The target is the bacterial addiction module toxin RelE.

Target sequence: MRIVETPVFSRRVAELLSDDEYRVLQLRLLHSPETGRVIVRTGGARKVRWALPRTGKSRGVRVIYYYAAADGVIYMLAAYAKTEQRDLTSSQKNALRMIIAGFVGLTGLASRLDTVSRANLHA

Starting minibinder sequence: MSEELERYREEAKELVRESFRKFGKILERAFREIGYERIPEGLRRLVEREKRKLVEAASKVEDVEKFKEKILEAVRRLADSILSEYFEQ

Computed backbone of the complex, before any changes:
């Protein structure tokens, strides 16, 4: 099981979480990849809420990810603060749908290439 | 051995082309649903560029795992282009 980050996620998570906080989140998702709720109309993106108790206020970070169970990969797609927005906009959901559809297609390519490799390349 | 590798390369090229054709249709539909007549020119060029890079890599593949890493890199660049527009202000 591995985590793959989009560049936009990497930039945002660095602004929102300490390294230690992010490591705890990574371990949580590696152990329980289906912990986030599926977001309707995104093709399977999940949202997990991550509390930040250190501020003394109820601050939270939202992490959007896609779990490609067949490949054992968690794609970290986006992150934002609770104070920046409540729910994803329709445009954001549409963007996630576009990317997840692309990931499914290209993940299928990797699997099909493994099948071709076994048939054609006997190493 | 050489025949097997060349067959793999041809099949990999076709799989890349097929995957990008399907992705292009998905993008076209998604942008029409939010009121655009066309995929933005910059994104269209990026998608075509990533396709050409992967077809070229497939034609020269010697290490299947390295080729799969190039696929993941292309996915990350496409995701950055699309997601940053909506998730990064």
């Amino acid at each position: 099981m591995r985590i793959v980050e989009t560049p936009v996620f990497s930039r945002r998570v660095a602004e929102l979480l300490s390294d230690d906080e992010y490591r705890v989140l990574q371990l949580r998702l590696l152990h329980s990849p289906e912990t986030g709720r599926v977001i309707v109309r995104t093709g399977g993106a999940r949202k997990v809420r991550w509390a930040l108790p250190r501020t003394g206020k109820s601050r939270g970070v939202r992490v959007i990810y896609y779990y490609a169970a067949a490949d054992g990969v968690i794609y970290m797609l986006a992150a934002y603060a609770k104070t920046e927005q409540r729910d994803l906009t329709s445009s954001q959901k549409n963007a996630l749908r576009m990317i997840i559809a692309g990931f499914v297609g290209l993940t299928g390519l990797a699997s099909r290439l493994d099948t071709v490799s076994r048939a054609n390349l006997h190493a | 051995m050489s025949e097997e590798l060349e067959r793999y390369r041809e099949e990999a090229k076709e799989l890349v082309r097929e995957s990008f054709r399907k992705f292009g249709k998905i993008l076209e539909r998604a942008f029409r649903e939010i009121g655009y007549e066309r995929i933005p020119e910059g994104l269209r060029r990026l998608v075509e560029r990533e396709k050409r890079k992967l077809v070229e890599a497939a034609s020269k593949v010697e290490d299947v795992e390295k080729f799969k890493e190039k696929i993941l890199e292309a996915v990350r660049r496409l995701a950055d282009s699309i997601l940053s527009e909506y998730f990064e202000q």

All structures and binding effects described here are computed predictions, and none is a measurement.

Evaluate the starting binder with changes E11Q, R38G, L78F and S84D: better binder, worse binder, or equivalent?

Result: Predicted worse, so the start remains the parent sequence, the running best from which each mutant is made. Binder position 84 trades packing on target V8 for a salt bridge with target R11, while binder D80 loses its own, suggesting that the acids compete. Binder Q11 preserves the old contacts, F78 only grazes the target, and G38 makes no lasting contact.

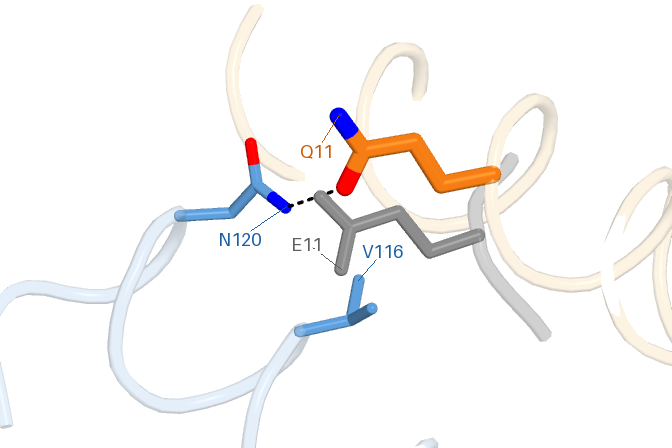
Binder change E11Q beside target V116 and N120, with the old side chain gray, the new one orange and target residues blue. In every panel, a dashed line is a polar contact in that particular model; the discussion ignores those that don't recur across predictions.

Would I regret ordering E11Q, R76E and Y86F, binding-wise?

Result: Probably; predicted binding gets worse, and the parent sequence stays. Binder Q11 and F86 keep their predecessors' contacts. Binder position 76 still meets target V4 but leaves P7, and binder L83 leaves target A95. These small differences reveal no clear cause.

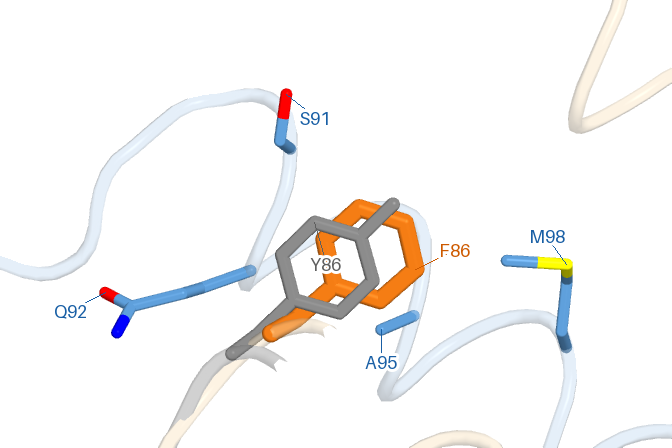
Binder change Y86F with target S91, Q92, A95 and M98.

How do E4P, A79K, L83F and S84N affect affinity for the target?

Result: Predicted affinity increases, and this mutant becomes the parent sequence. The binder shifts its pose. Where its A79 lay against target T6, I99 and F103, the longer K79 forms a salt bridge with target D71 and rests on Y75 and F103. Binder F83 exchanges target V8 and A95 for L96, I100 and F103, a hydrophobic setting that plausibly suits a ring. Binder N84 adds a hydrogen bond to target V8's backbone, and binder position 4 moves from target N120 to L121. No change can be credited alone.

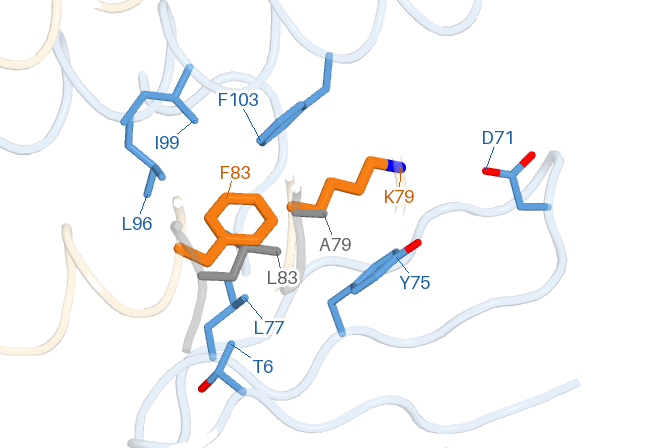
Binder changes L83F and A79K near target D71, Y75, L77, L96 and F103, with the old binder laid onto the new pose.

Evaluate L5Y, Y8H, V16Y and V75F: better binder, worse binder, or equivalent?

Result: Predicted far worse, and discarded. In the parent sequence, binder L5 and Y8 meet target L121, Y8 also covers target L113, V116 and S117, and binder V75 meets target L106. The mutant cannot be placed reliably, so crowding by the larger rings or poorer packing by histidine remains conjecture.

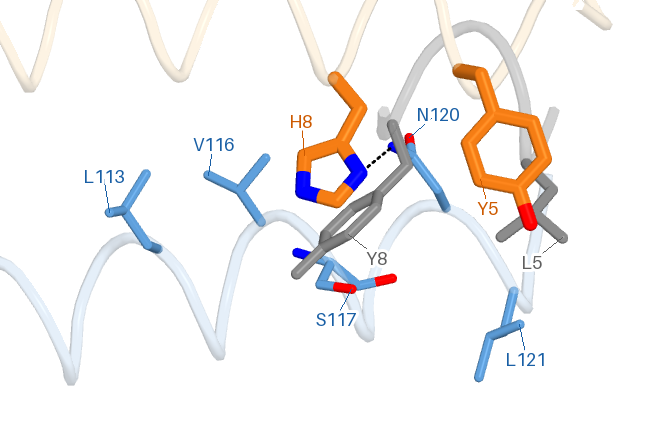
Binder changes Y8H and L5Y with target L113, V116, S117, N120 and L121.

Is a mutant with Y8F, F67L and Y86F something I'd regret ordering?

Result: No, predicted binding improves, and all three changes carry forward. Binder F8 adds target N120 to its contacts, and binder L67 keeps target L113. Binder F86 loses a hydrogen bond to target Q92's backbone but gains packing against target A95. Removing hydroxyls may suit these largely nonpolar patches, though the individual contributions are unresolved.

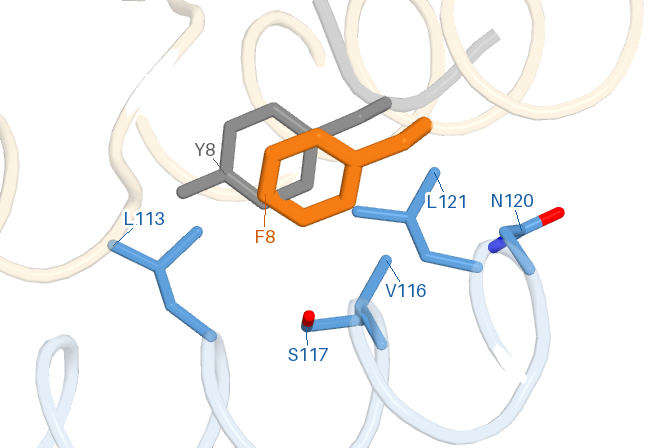
Binder change Y8F among target L113, V116, S117, N120 and L121.

What effect do A30L and K79E have on affinity?

Result: Predicted affinity falls sharply, so neither is kept. Binder L30 touches the same target residues as alanine: A95, M98 and I99. Binder E79 loses the salt bridge to target D71 and the packing on Y75. Reversing the charge near an acid is a plausible cause, although leucine's bulk may also matter, since binder E33 loses nearby contacts.

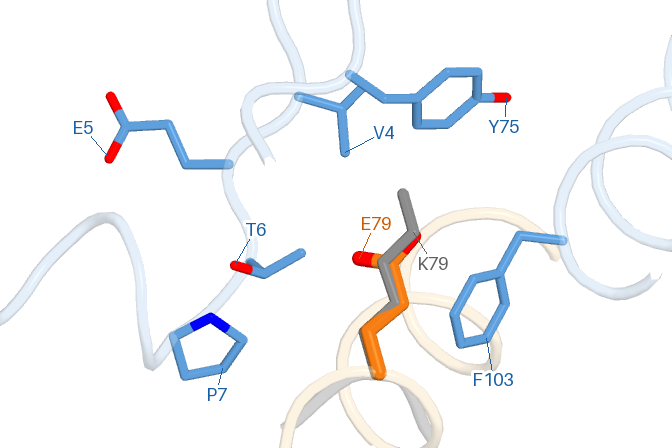
Binder change K79E near target V4, T6, Y75 and F103, with the old binder laid onto the new pose.

Evaluate P4V with N84V: better, worse, or equivalent?

Result: Predicted about equivalent, and the parent sequence stands. Binder V4 rests on target N120, which proline only brushed, and binder V84 keeps target P7. Elsewhere, binder D80 gains a salt bridge to target R2 while binder F8 leaves target L121, so gains and losses may cancel.

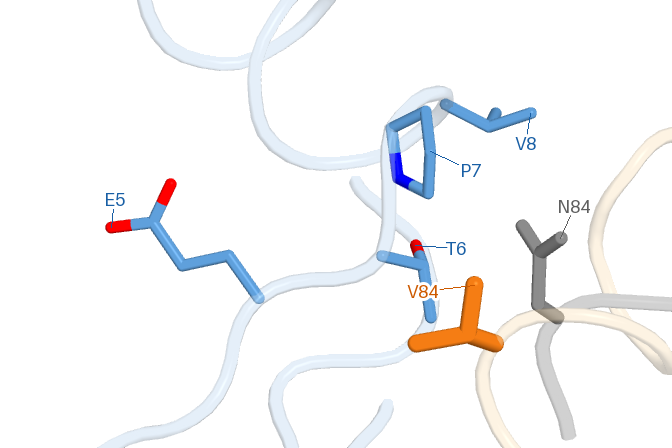
Binder change N84V beside target E5, T6, P7 and V8.

Would ordering L15Y, F20A and R29E be cause for regret?

Result: Probably; modelled binding gets far worse, and the mutant is dropped. Binder A20 loses phenylalanine's contact with target L106, and binder E29 loses arginine's contact with target M98. Binder Y15 swaps target L113 for V116. Uncovering hydrophobic surface may explain the decline, but the changes are not separated.

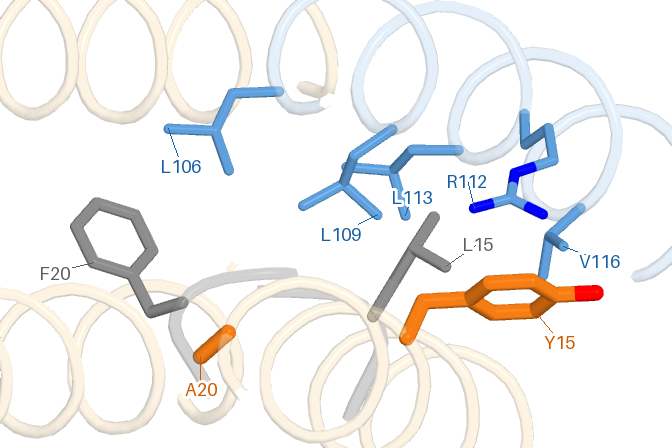
Binder changes L15Y and F20A with target L106, L109, R112, L113 and V116.

How does affinity respond to R76E and D80I?

Result: Predicted affinity increases greatly, giving a new parent sequence. Binder R76 sat near the like charge of target R2, whereas E76 forms a salt bridge with it and lies against target Y75. Binder D80 only skimmed target V4 and Y75, whereas I80 settles against V4. Both charge pairing and nonpolar packing are plausible contributors. The earlier mutant carrying R76E, made before the pose shifted, lacks this bridge.

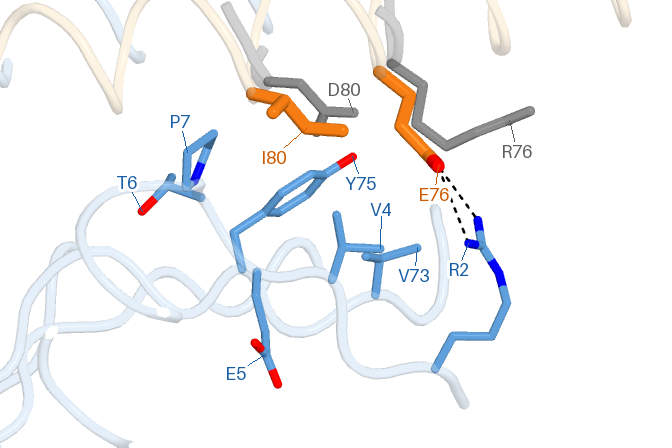
Binder changes R76E and D80I near target R2, V4, V73 and Y75.

Evaluate E11R with E76R: better binder, worse binder, or equivalent?

Result: Predicted about equivalent, so neither carries forward. Binder R11 keeps target V116 but loses the hydrogen bond to N120. Binder R76 still rests on target Y75 but again faces the like charge of R2. The bridge therefore seems dispensable, which points indirectly to D80I as the larger part of the preceding gain.

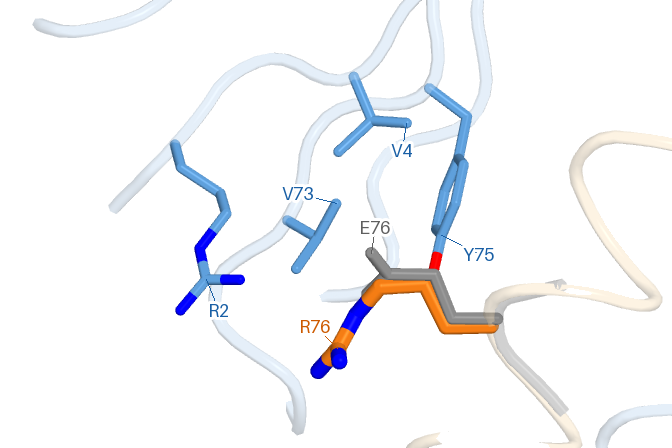
Binder change E76R beside target R2, V4, V73 and Y75.

Would I regret ordering S19W, F23M, E76Q and N84L?

Result: Probably; predicted binding is far worse, and the parent sequence stays. Binder W19 reaches target L106 while binder M23 and F20 lose it, suggesting that tryptophan displaces useful packing. Binder Q76 replaces the salt bridge to target R2 with a hydrogen bond. Binder L84 retains target P7 but loses T6 and V8, including the backbone hydrogen bond. Several changes could share the blame.

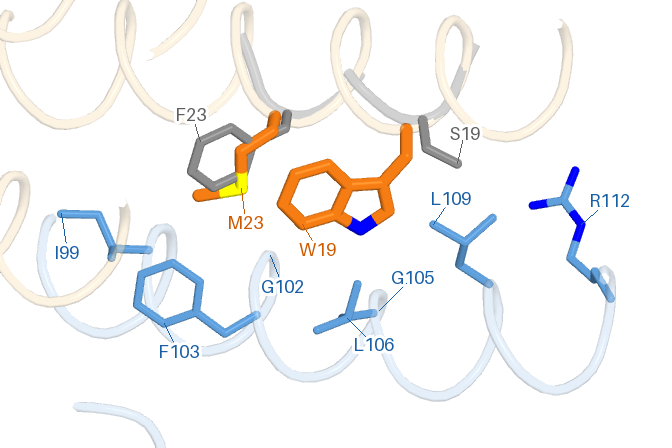
Binder changes F23M and S19W with target G102, F103, L106 and L109.

What do I80N and N84D do to affinity?

Result: Predicted affinity decreases, and both are dropped. Binder N80 only brushes the target where isoleucine packed against target V4, consistent with a nonpolar preference here. Binder D84 keeps the hydrogen bond to target V8's backbone but loses packing on that residue and adds a charge, so it may also contribute.

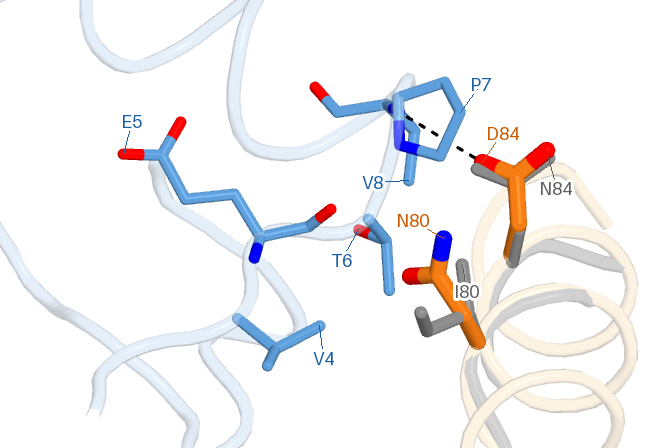
Binder changes N84D and I80N alongside target V4, E5, T6, P7 and V8.

Evaluate P4N, L15I and L67M: better, worse, or equivalent?

Result: About equivalent by prediction, leaving the parent sequence in place. Binder position 4 stays peripheral, and binder M67 keeps target L113. Binder I15 holds target L109 and R112 while trading L113 for V116. Similar hydrophobic side chains appear interchangeable at these two sites.

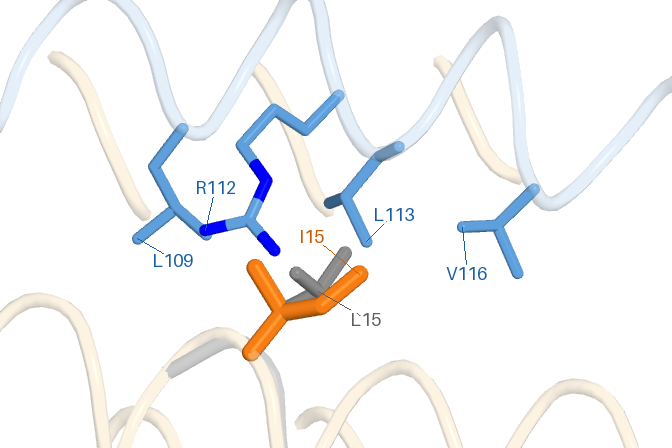
Binder change L15I near target L109, R112, L113 and V116.

Is the combination F8Y, E11M and L78F an order I'd regret?

Result: Not really; predicted binding is about unchanged, and nothing is adopted. Binder Y8 hydrogen bonds to target L113's backbone, while binder M11 replaces a hydrogen bond to target N120 with packing. Binder F78 meets target F103 and L106 more fully than leucine did. Binder L15 loses target L109 and R112, perhaps offsetting the gains.

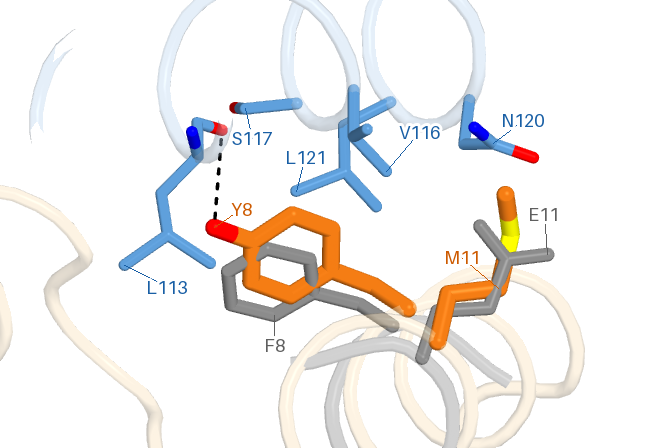
Binder changes F8Y and E11M with target L113, V116, S117, N120 and L121.

How do P4N and V75T affect affinity?

Result: No discernible effect is predicted, and the parent sequence remains. Binder N4, like proline, hardly reaches the target. Binder V75 packed against target L106, whereas the similarly sized but polar T75 only grazes F103, L106 and T107. That valine contact may contribute little.

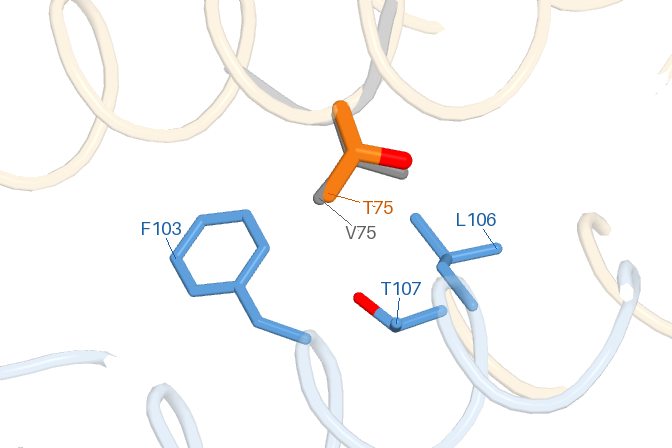
Binder change V75T beside target F103, L106 and T107.

Evaluate E11R with K79R: better binder, worse binder, or equivalent?

Result: Predicted about equivalent, so neither is kept. Binder R79 preserves the salt bridge to target D71 and the packing on Y75 and F103, adding a hydrogen bond to Y75. Binder R11 again loses the hydrogen bond to target N120. Either long, positive side chain seems to suit position 79.

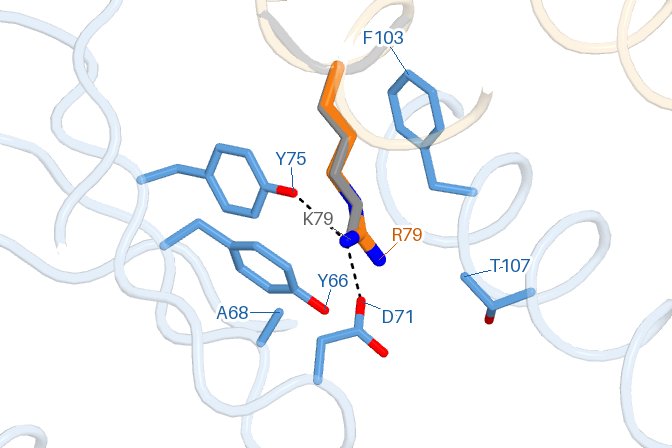
Binder change K79R among target Y66, D71, Y75 and F103.

The best design overall carries E4P, Y8F, F67L, R76E, A79K, D80I, L83F, N84 in place of serine, and Y86F. It is predicted to bind far better than the start, with a confidently modelled interface.

Final sequence: MSEPLERFREEAKELVRESFRKFGKILERAFREIGYERIPEGLRRLVEREKRKLVEAASKVEDVEKLKEKILEAVERLKISIFNEFFEQ

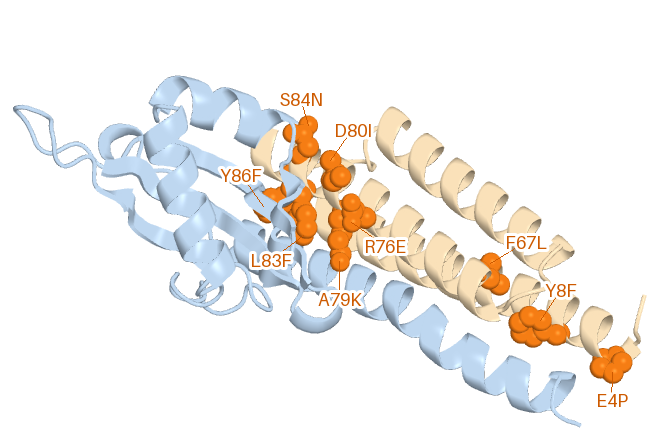
The final complex, with the target pale blue, the binder pale orange and side chains that differ from the start as orange spheres.

The predictions favor broad hydrophobic coverage from the binder's first and third helices. On the first, binder F8 and L15 cover the target stretch from L109 to L121, while binder F20 and F23 meet target L106. On the third, they favor a nonpolar residue such as I80 against target V4, and lysine or arginine at 79 beside target D71. Binder F83, F86 and F87 supply rings around target L96, and binder N84 offers a neutral hydrogen bond to target V8's backbone.

Binder positions 4, 11, 67 and 76 appear tolerant of the alternatives tried in the later designs. The predictions disfavor mutants with an acid at binder position 79 or 84, a small polar residue at 80, or reduced side chains at 20 and 23. Added aromatic bulk at 5, 15, 16, 19 or 75 also deserves caution, although all these warnings come from changes made in combination.